# Mutating a nanobody against a bacterial cupin protein

The target is a cupin domain-containing protein from bacteria, possibly a single domain of it. The site spans β-strands and neighboring loops, mixing polar, charged and aliphatic side chains.

Target sequence: MSFTTLASLPAKEIFGGAVRGHYAHLERLTIGEVALQPNTTIPLHQHPHEQVTYVVEGRFQFTIGTETTVLGPGMAALIPGGVMHGGTTLTACRVIDLFSPVREDYR

Starting nanobody: QVQLQESGGGLVQAGGSLRLSCAASGSTEGIDVMGWYRQAPGKQREFVAISFGDELIYAGSVKGRFTISRDNAKNTVYLQMNSLEPEDTAVYYCNVIQRRRLYWGQGTQVTVSA

Folding the sequences together gives this model.
């Protein structure tokens, strides 16, 4: 499938429903569009995949390793593989997640 | 490093008010975020209010009842809590981000009795 609308794909719920996202996959990449309610806490966690989290809308207090900032529209978290990350949404947020390699667990 | 001291917690009856303070001392250059989180027994720490640049952001559950303010000359953030309800009972934590380092205060107990 060469073209898609992410929101039309089946939703995945992650972290007990804290994250609800729609994911598409290539061989080496996963992209997701995620809607988050206000005051949602994503616990600190890590995985081997590199990740980018790009904020489309909202304010998201985000931690990568030992650094924390408040992300807003147009800002991104750049997360190396194996690095602890997480955060708390201060408003409703819409974000784009990118992973490499592909998140097989989200297929 | 920045050091945080909260004060102003206590016991109050429902409908009452309290004002929390958090003073930052030590190396205070580069503080860009000051705010408040809270944690009730058996629950996760949750966001209450934050001051970030010219922006004030409140959790929906406290909007209209709580007011955050900041005195930059004193490096102090305040939380005026009005119309308190028993569900506001929690330990309230000052939260500061300085040059991308997150700091927490030790917490101050707020207890709202029926």
């Amino acid at each position: 499938m060469s073209f898609t609308t992410l929101a039309s794909l089946p939703a995945k719920e992650i972290f007990g429903g804290a994250v609800r996202g729609h994911y598409a996959h290539l061989e080496r990449l996963t992209i997701g569009e995620v809607a988050l309610q206000p005051n949602t806490t994503i616990p600190l966690h890590q995985h081997p995949h590199e990740q980018v989290t790009y904020v489309v809308e909202g304010r998201f207090q985000f931690t990568i390793g030992t650094e924390t900032t408040v992300l807003g529209p147009g800002m991104a978290a750049l997360i190396p593989g194996g690095v602890m990350h997480g955060g708390t949404t201060l408003t409703a947020c819409r974000v784009i997640d990118l992973f490499s390699p592909v998140r097989e667990d989200y297929r | 490093q920045v050091q945080l001291q909260e004060s102003g917690g206590g016991l109050v009856q429902a409908g009452g008010s309290l004002r929390l303070s958090c003073a930052a001392s030590g190396s205070t250059e580069g503080i860009d975020v000051m705010g408040w989180y809270r944690q009730a027994p058996g629950k996760q720490r949750e966001f209450v209010a934050i001051s970030f640049g010219d922006e004030l952001i409140y959790a929906g559950s406290v909007k209209g009842r709580f007011t955050i303010s900041r005195d930059n000359a004193k490096n102090t953030v305040y939380l005026q809590m009005n119309s308190l309800e028993p569900e506001d009972t929690a330990v309230y934590y000052c939260n500061v981000i300085q040059r991308r380092r997150l700091y927490w205060g030790q917490g101050t107990q707020v207890t709202v009795s029926a």

Nothing here is measured in a lab: the structures are predicted, and each effect is judged from the computed interface. Numbering is sequential along each chain and follows no antibody scheme. All mutations are in the binder, and each candidate is compared with the parent, the best design so far.

## 1. Phe52Trp/Leu102His

Phe52 in CDR2 rests on target Val70, and Leu102 in CDR3 on target Thr68. The pair is predicted to be strongly deleterious. Trp52 adds contact with target Arg59, but His102 only grazes target Gln61 and Thr68. Looser CDR3 packing or the bulkier indole could be responsible.

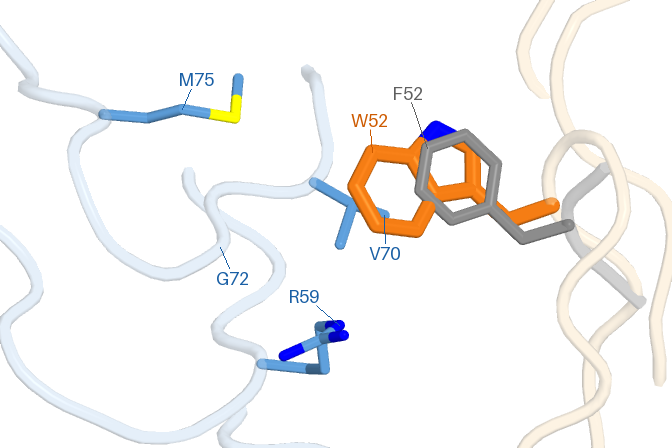
Phe52Trp, with the old side chain gray, the new one orange, and target Arg59, Val70, Gly72 and Met75 blue. Throughout, dashed lines are the polar contacts of just the one model drawn; the text goes by what most predictions agree on, which may be fewer bonds.

## 2. Asp32Thr/Leu102Gln

Asp32 in CDR1 has no lasting target contact, while Leu102 lies against target Thr68. The result is a predicted gain, and this candidate becomes the parent. Gln102 keeps that packing and hydrogen-bonds to target Gln61, as binder Asn95 now does too. An amide plausibly suits this polar patch better than leucine, though Thr32, still without a steady contact, may contribute indirectly.

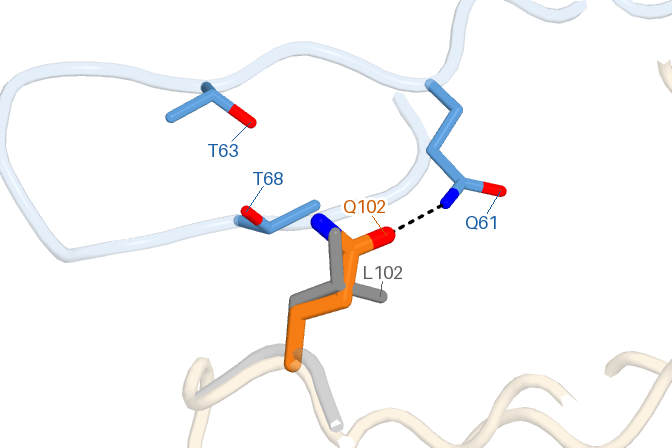
Leu102Gln beside target Gln61, Thr63 and Thr68.

## 3. Ile97Phe/Arg100Asn

In CDR3, Ile97 touches target Gln61, Thr68 and Thr69. Arg100 leans on target Glu67 and forms a backbone-to-backbone hydrogen bond with target Thr68. These mutations are computed to be highly unfavorable, and no reliable pose emerges. The ring may crowd the strand, or asparagine may lose arginine's attraction to the glutamate.

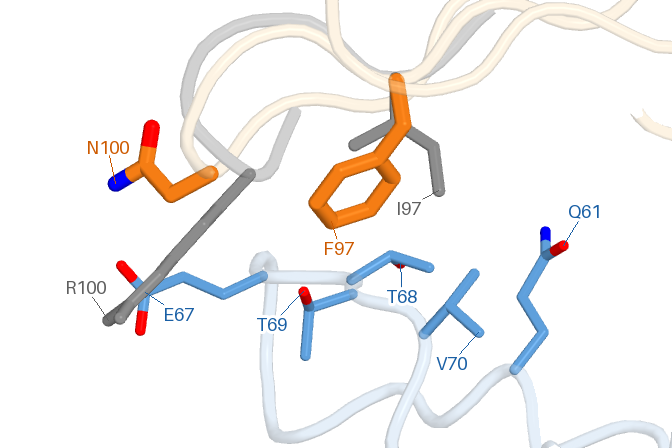
Ile97Phe/Arg100Asn laid onto the parent's pose, with target Gln61 and Glu67 through Val70.

## 4. Glu55Val/Arg100Ile

Glu55 in CDR2 forms a salt bridge with target Arg59, and Arg100 lies along target Glu67 and Thr68. Replacing both is expected to hurt badly. The binder cannot be placed with confidence, perhaps because two charges that complement the target disappear together.

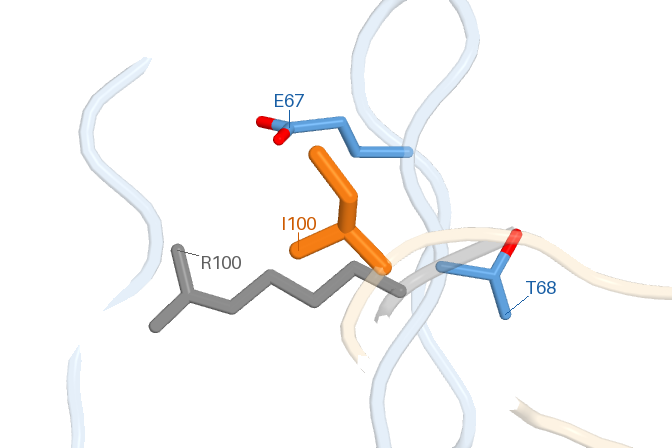
Arg100Ile overlaid on the parent's pose near target Glu67 and Thr68.

## 5. Ala59His/Arg100Lys

Ala59 in CDR2 only brushes target Asn39, while Arg100 meets target Glu67 and Thr68. A large predicted loss follows. Lys100 preserves arginine's contacts, and His59 gains packing and a hydrogen bond with target Asn39, so the contacts do not explain the result.

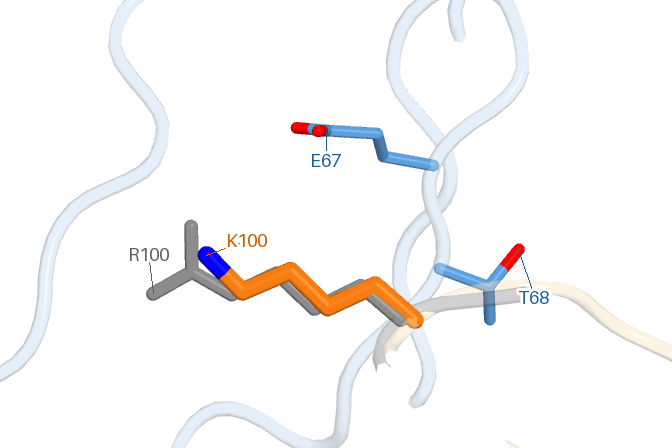
Arg100Lys next to target Glu67 and Thr68.

## 6. Phe52Leu/Ile97Pro

Phe52 covers target Val70, and Ile97 sits against target Gln61, Thr68 and Thr69. The combination is predicted to destabilize the complex severely, leaving its pose uncertain. Proline restricts the backbone and lacks an amide hydrogen, so it may distort CDR3, but its effect is not isolated.

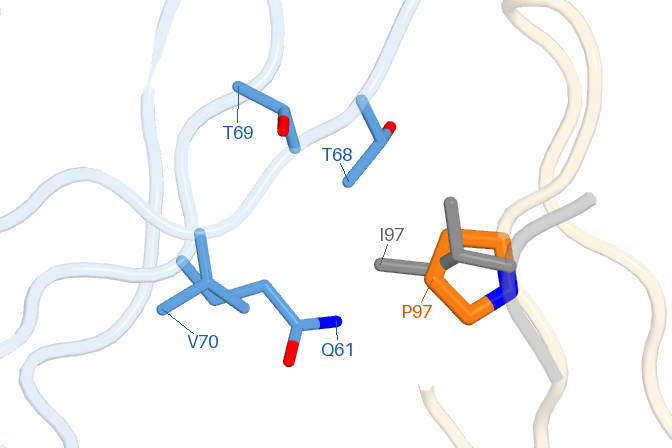
Ile97Pro superposed on the parent's pose, with target Gln61, Thr68, Thr69 and Val70.

## 7. Val33Asn/Asn95Lys

Val33 in CDR1 skims target Val70, and Asn95 in CDR3 hydrogen-bonds to target Gln61. This candidate is computed to be very unfavorable and has no dependable pose. Lysine may be too long for asparagine's place, and Asn33 puts a polar group near a nonpolar surface.

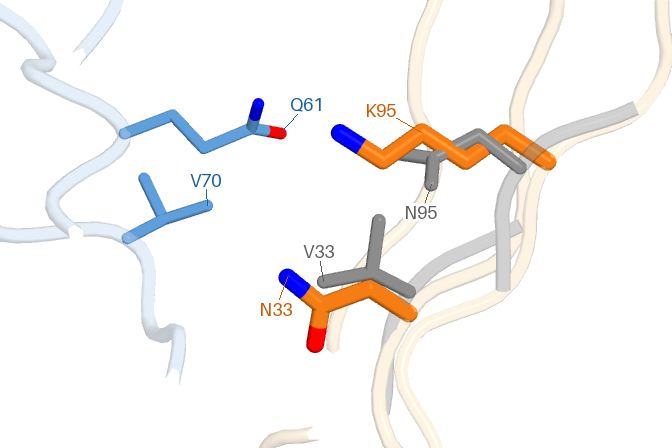
Val33Asn/Asn95Lys with target Gln61 and Val70.

## 8. Ile50Trp/Glu55Gln

In CDR2, Ile50 contacts target Leu90 and Glu55 pairs with target Arg59. The predicted loss is large, and the binding geometry is unresolved. Tryptophan may overfill the space, while neutral glutamine cannot sustain a salt bridge.

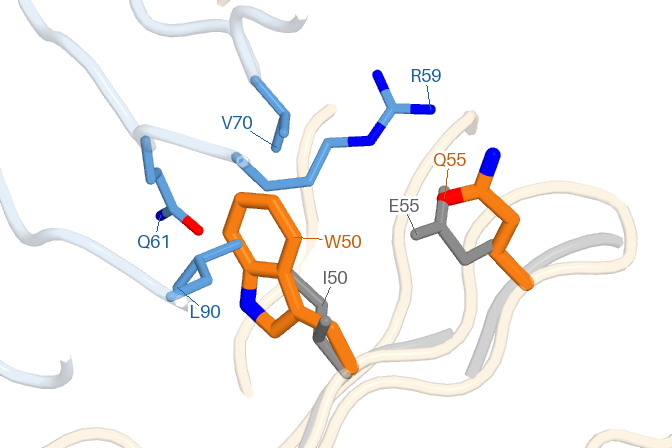
Ile50Trp/Glu55Gln placed on the parent's pose among target Arg59, Gln61, Val70 and Leu90.

## 9. Asn95Arg/Arg100Lys

Asn95 bonds to target Gln61, and Arg100 engages target Glu67 and Thr68. Together the mutations are predicted to be highly deleterious, with no trustworthy pose. A long cation may again fit poorly at position 95, although Lys100 also appears in candidate 5 and could share the blame.

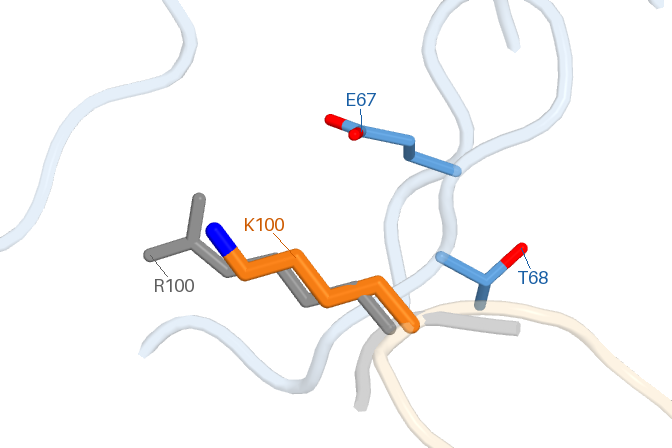
Arg100Lys alongside target Glu67 and Thr68.

## 10. Ile50Leu/Phe52Leu

Ile50 and Phe52 lie against target Leu90 and Val70, respectively. The double mutation is predicted to be beneficial and is carried forward in the new parent. Each leucine keeps its predecessor's partner, so the contacts alone show no cause; a better hydrophobic fit is plausible. Leu52 is acceptable here, which points toward proline as the problem in candidate 6.

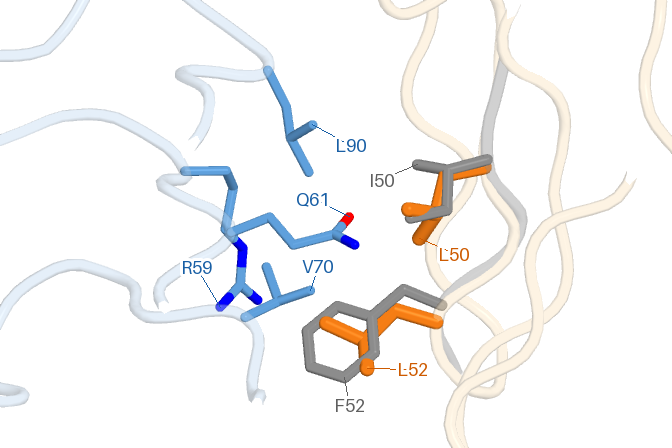
Ile50Leu/Phe52Leu facing target Arg59, Gln61, Val70 and Leu90.

## 11. Tyr58Phe/Asn95Leu

Tyr58 in CDR2 has marginal contact with target Leu90, while Asn95 hydrogen-bonds to target Gln61. The change is expected to hurt greatly. Phe58 has no steady contact, and Leu95 scarcely meets target Gln61, which also loses its bond to binder Gln102 and its packing with binder Ile97. Framework Tyr37 loses contact with target Thr88. This spread suggests that Asn95 helps organize its neighbors.

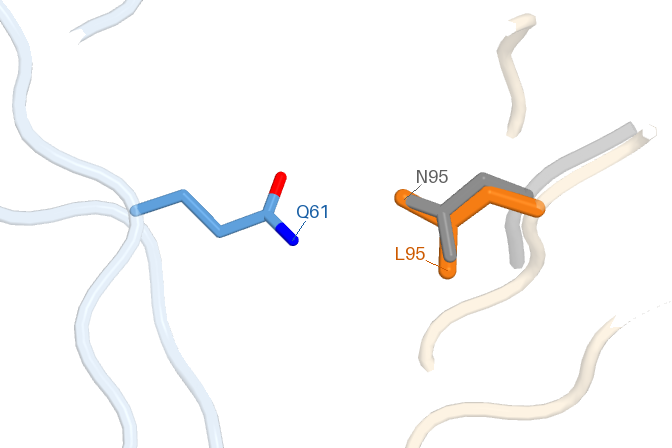
Asn95Leu opposite target Gln61.

## 12. Asn95Asp/Ile97Gln

Asn95 and Ile97 both meet target Gln61, and Ile97 also covers target Thr68 and Thr69. The pair is predicted to destabilize the complex markedly. Asp95 keeps its hydrogen bond, but Gln97 retains only target Thr68, and binder Gln102 no longer bonds to target Gln61. Reduced nonpolar packing or the new charge may upset the network.

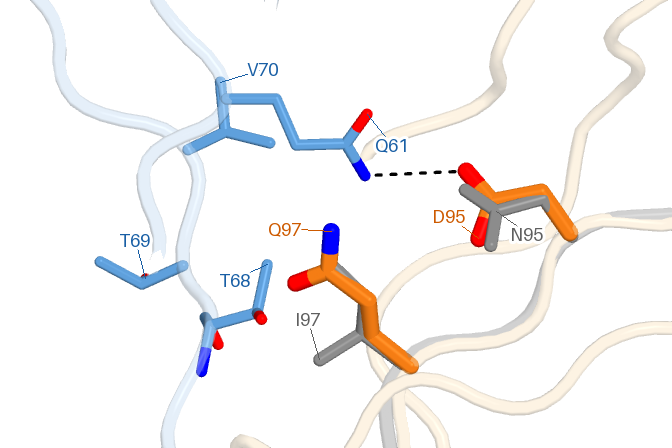
Asn95Asp/Ile97Gln near target Gln61, Thr68, Thr69 and Val70.

## 13. Ala59Gly/Arg101Trp

Ala59 lightly touches target Asn39, and Arg101 in CDR3 hydrogen-bonds to target Thr66. The outcome is a steep predicted loss. Gly59 makes no lasting contact, and Trp101 trades the bond for packing on the same threonine. The missing polar interaction or a more flexible CDR2 could account for it.

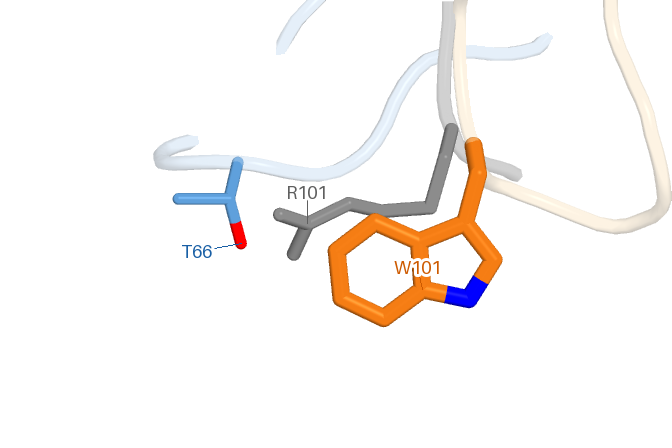
Arg101Trp beside target Thr66.

## 14. Tyr58Met/Arg100Trp

Tyr58 grazes target Leu90, and Arg100 contacts target Glu67 and Thr68. This candidate is computed to be unfavorable, though less so than the earlier losses. Met58 has no steady partner, while Trp100 keeps arginine's contacts and adds target Thr69. That extra packing may not offset losing the positive charge or the ring at position 58.

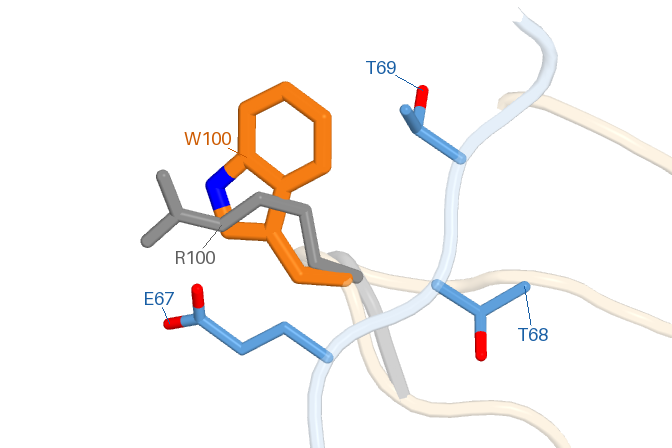
Arg100Trp along target Glu67, Thr68 and Thr69.

## 15. Leu50Ile/Ile57Tyr

Leu50 rests on target Leu90, and Ile57, also in CDR2, spans target Arg59 and Leu90. The mutations are predicted to be strongly deleterious. Those contacts survive, Tyr57 reaches target Thr91, and framework Phe47 gains packing on target Asn39, so the contacts leave the loss unexplained. The branching at position 50 or tyrosine's bulk may matter.

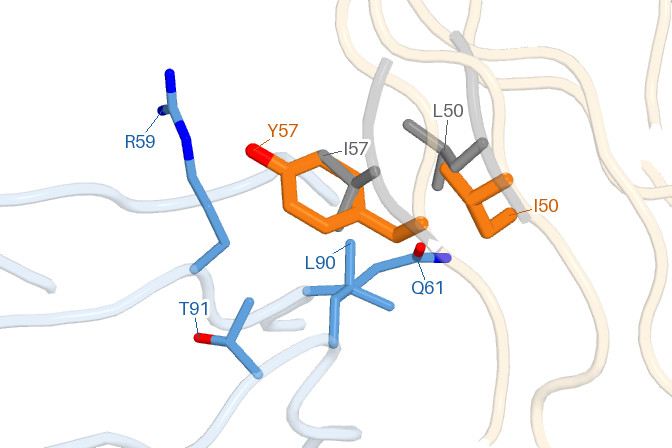
Leu50Ile/Ile57Tyr with target Arg59, Gln61, Leu90 and Thr91.

## 16. Val33Tyr/Leu50Trp

Val33 just reaches target Val70, and Leu50 sits on target Leu90. Introducing the two aromatics is expected to hurt severely, and no convincing pose results. As in candidate 8, Trp50 may be too large, though neither candidate tests it alone.

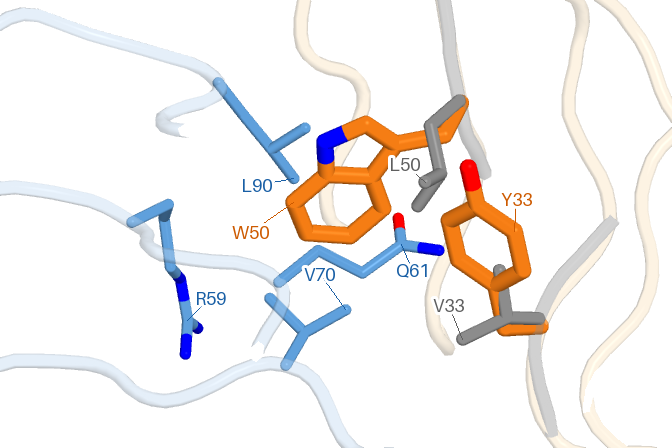
Val33Tyr/Leu50Trp laid onto the parent's pose, with target Arg59, Gln61, Val70 and Leu90.

## The final design and what the target favors

Candidate 10 is the best design overall. It carries Asp32Thr/Ile50Leu/Phe52Leu/Leu102Gln, is a predicted gain over the start, and has a confidently modelled interface.

Final nanobody: QVQLQESGGGLVQAGGSLRLSCAASGSTEGITVMGWYRQAPGKQREFVALSLGDELIYAGSVKGRFTISRDNAKNTVYLQMNSLEPEDTAVYYCNVIQRRRQYWGQGTQVTVSA

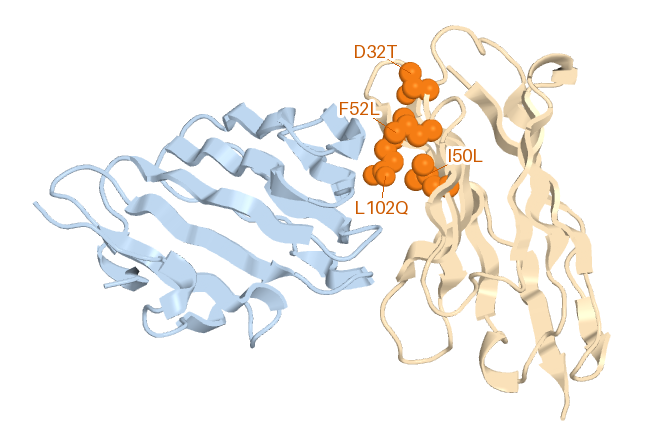
The final complex, with the target pale blue, the binder pale orange and side chains that differ from the start as orange spheres.

The predictions favor neutral hydrogen-bonding partners around target Gln61, supplied by binder Tyr37, Asn95 and Gln102. Along target Thr66 to Thr69, they favor a CDR3 with Ile97 for nonpolar packing, Arg100 beside the glutamate with its backbone paired to the strand, and Arg101 for a further hydrogen bond.

In CDR2, the favored side chains are medium-sized and aliphatic: Leu50 and Ile57 on target Leu90, and Leu52 on target Val70. Acidic binder Glu55 complements target Arg59, while framework Phe47 covers target Leu90 and makes a backbone hydrogen bond to target Asn39.

The predictions disfavor candidates with large aromatics at binder positions 50, 52 or 57, replacements for Asn95 or Ile97, or loss of Glu55, Arg100 or Arg101. Because mutations come in pairs, these single-position preferences remain inferences. Several losing candidates add contacts, so fit and polar complementarity appear to be better guides than simply touching more of the target.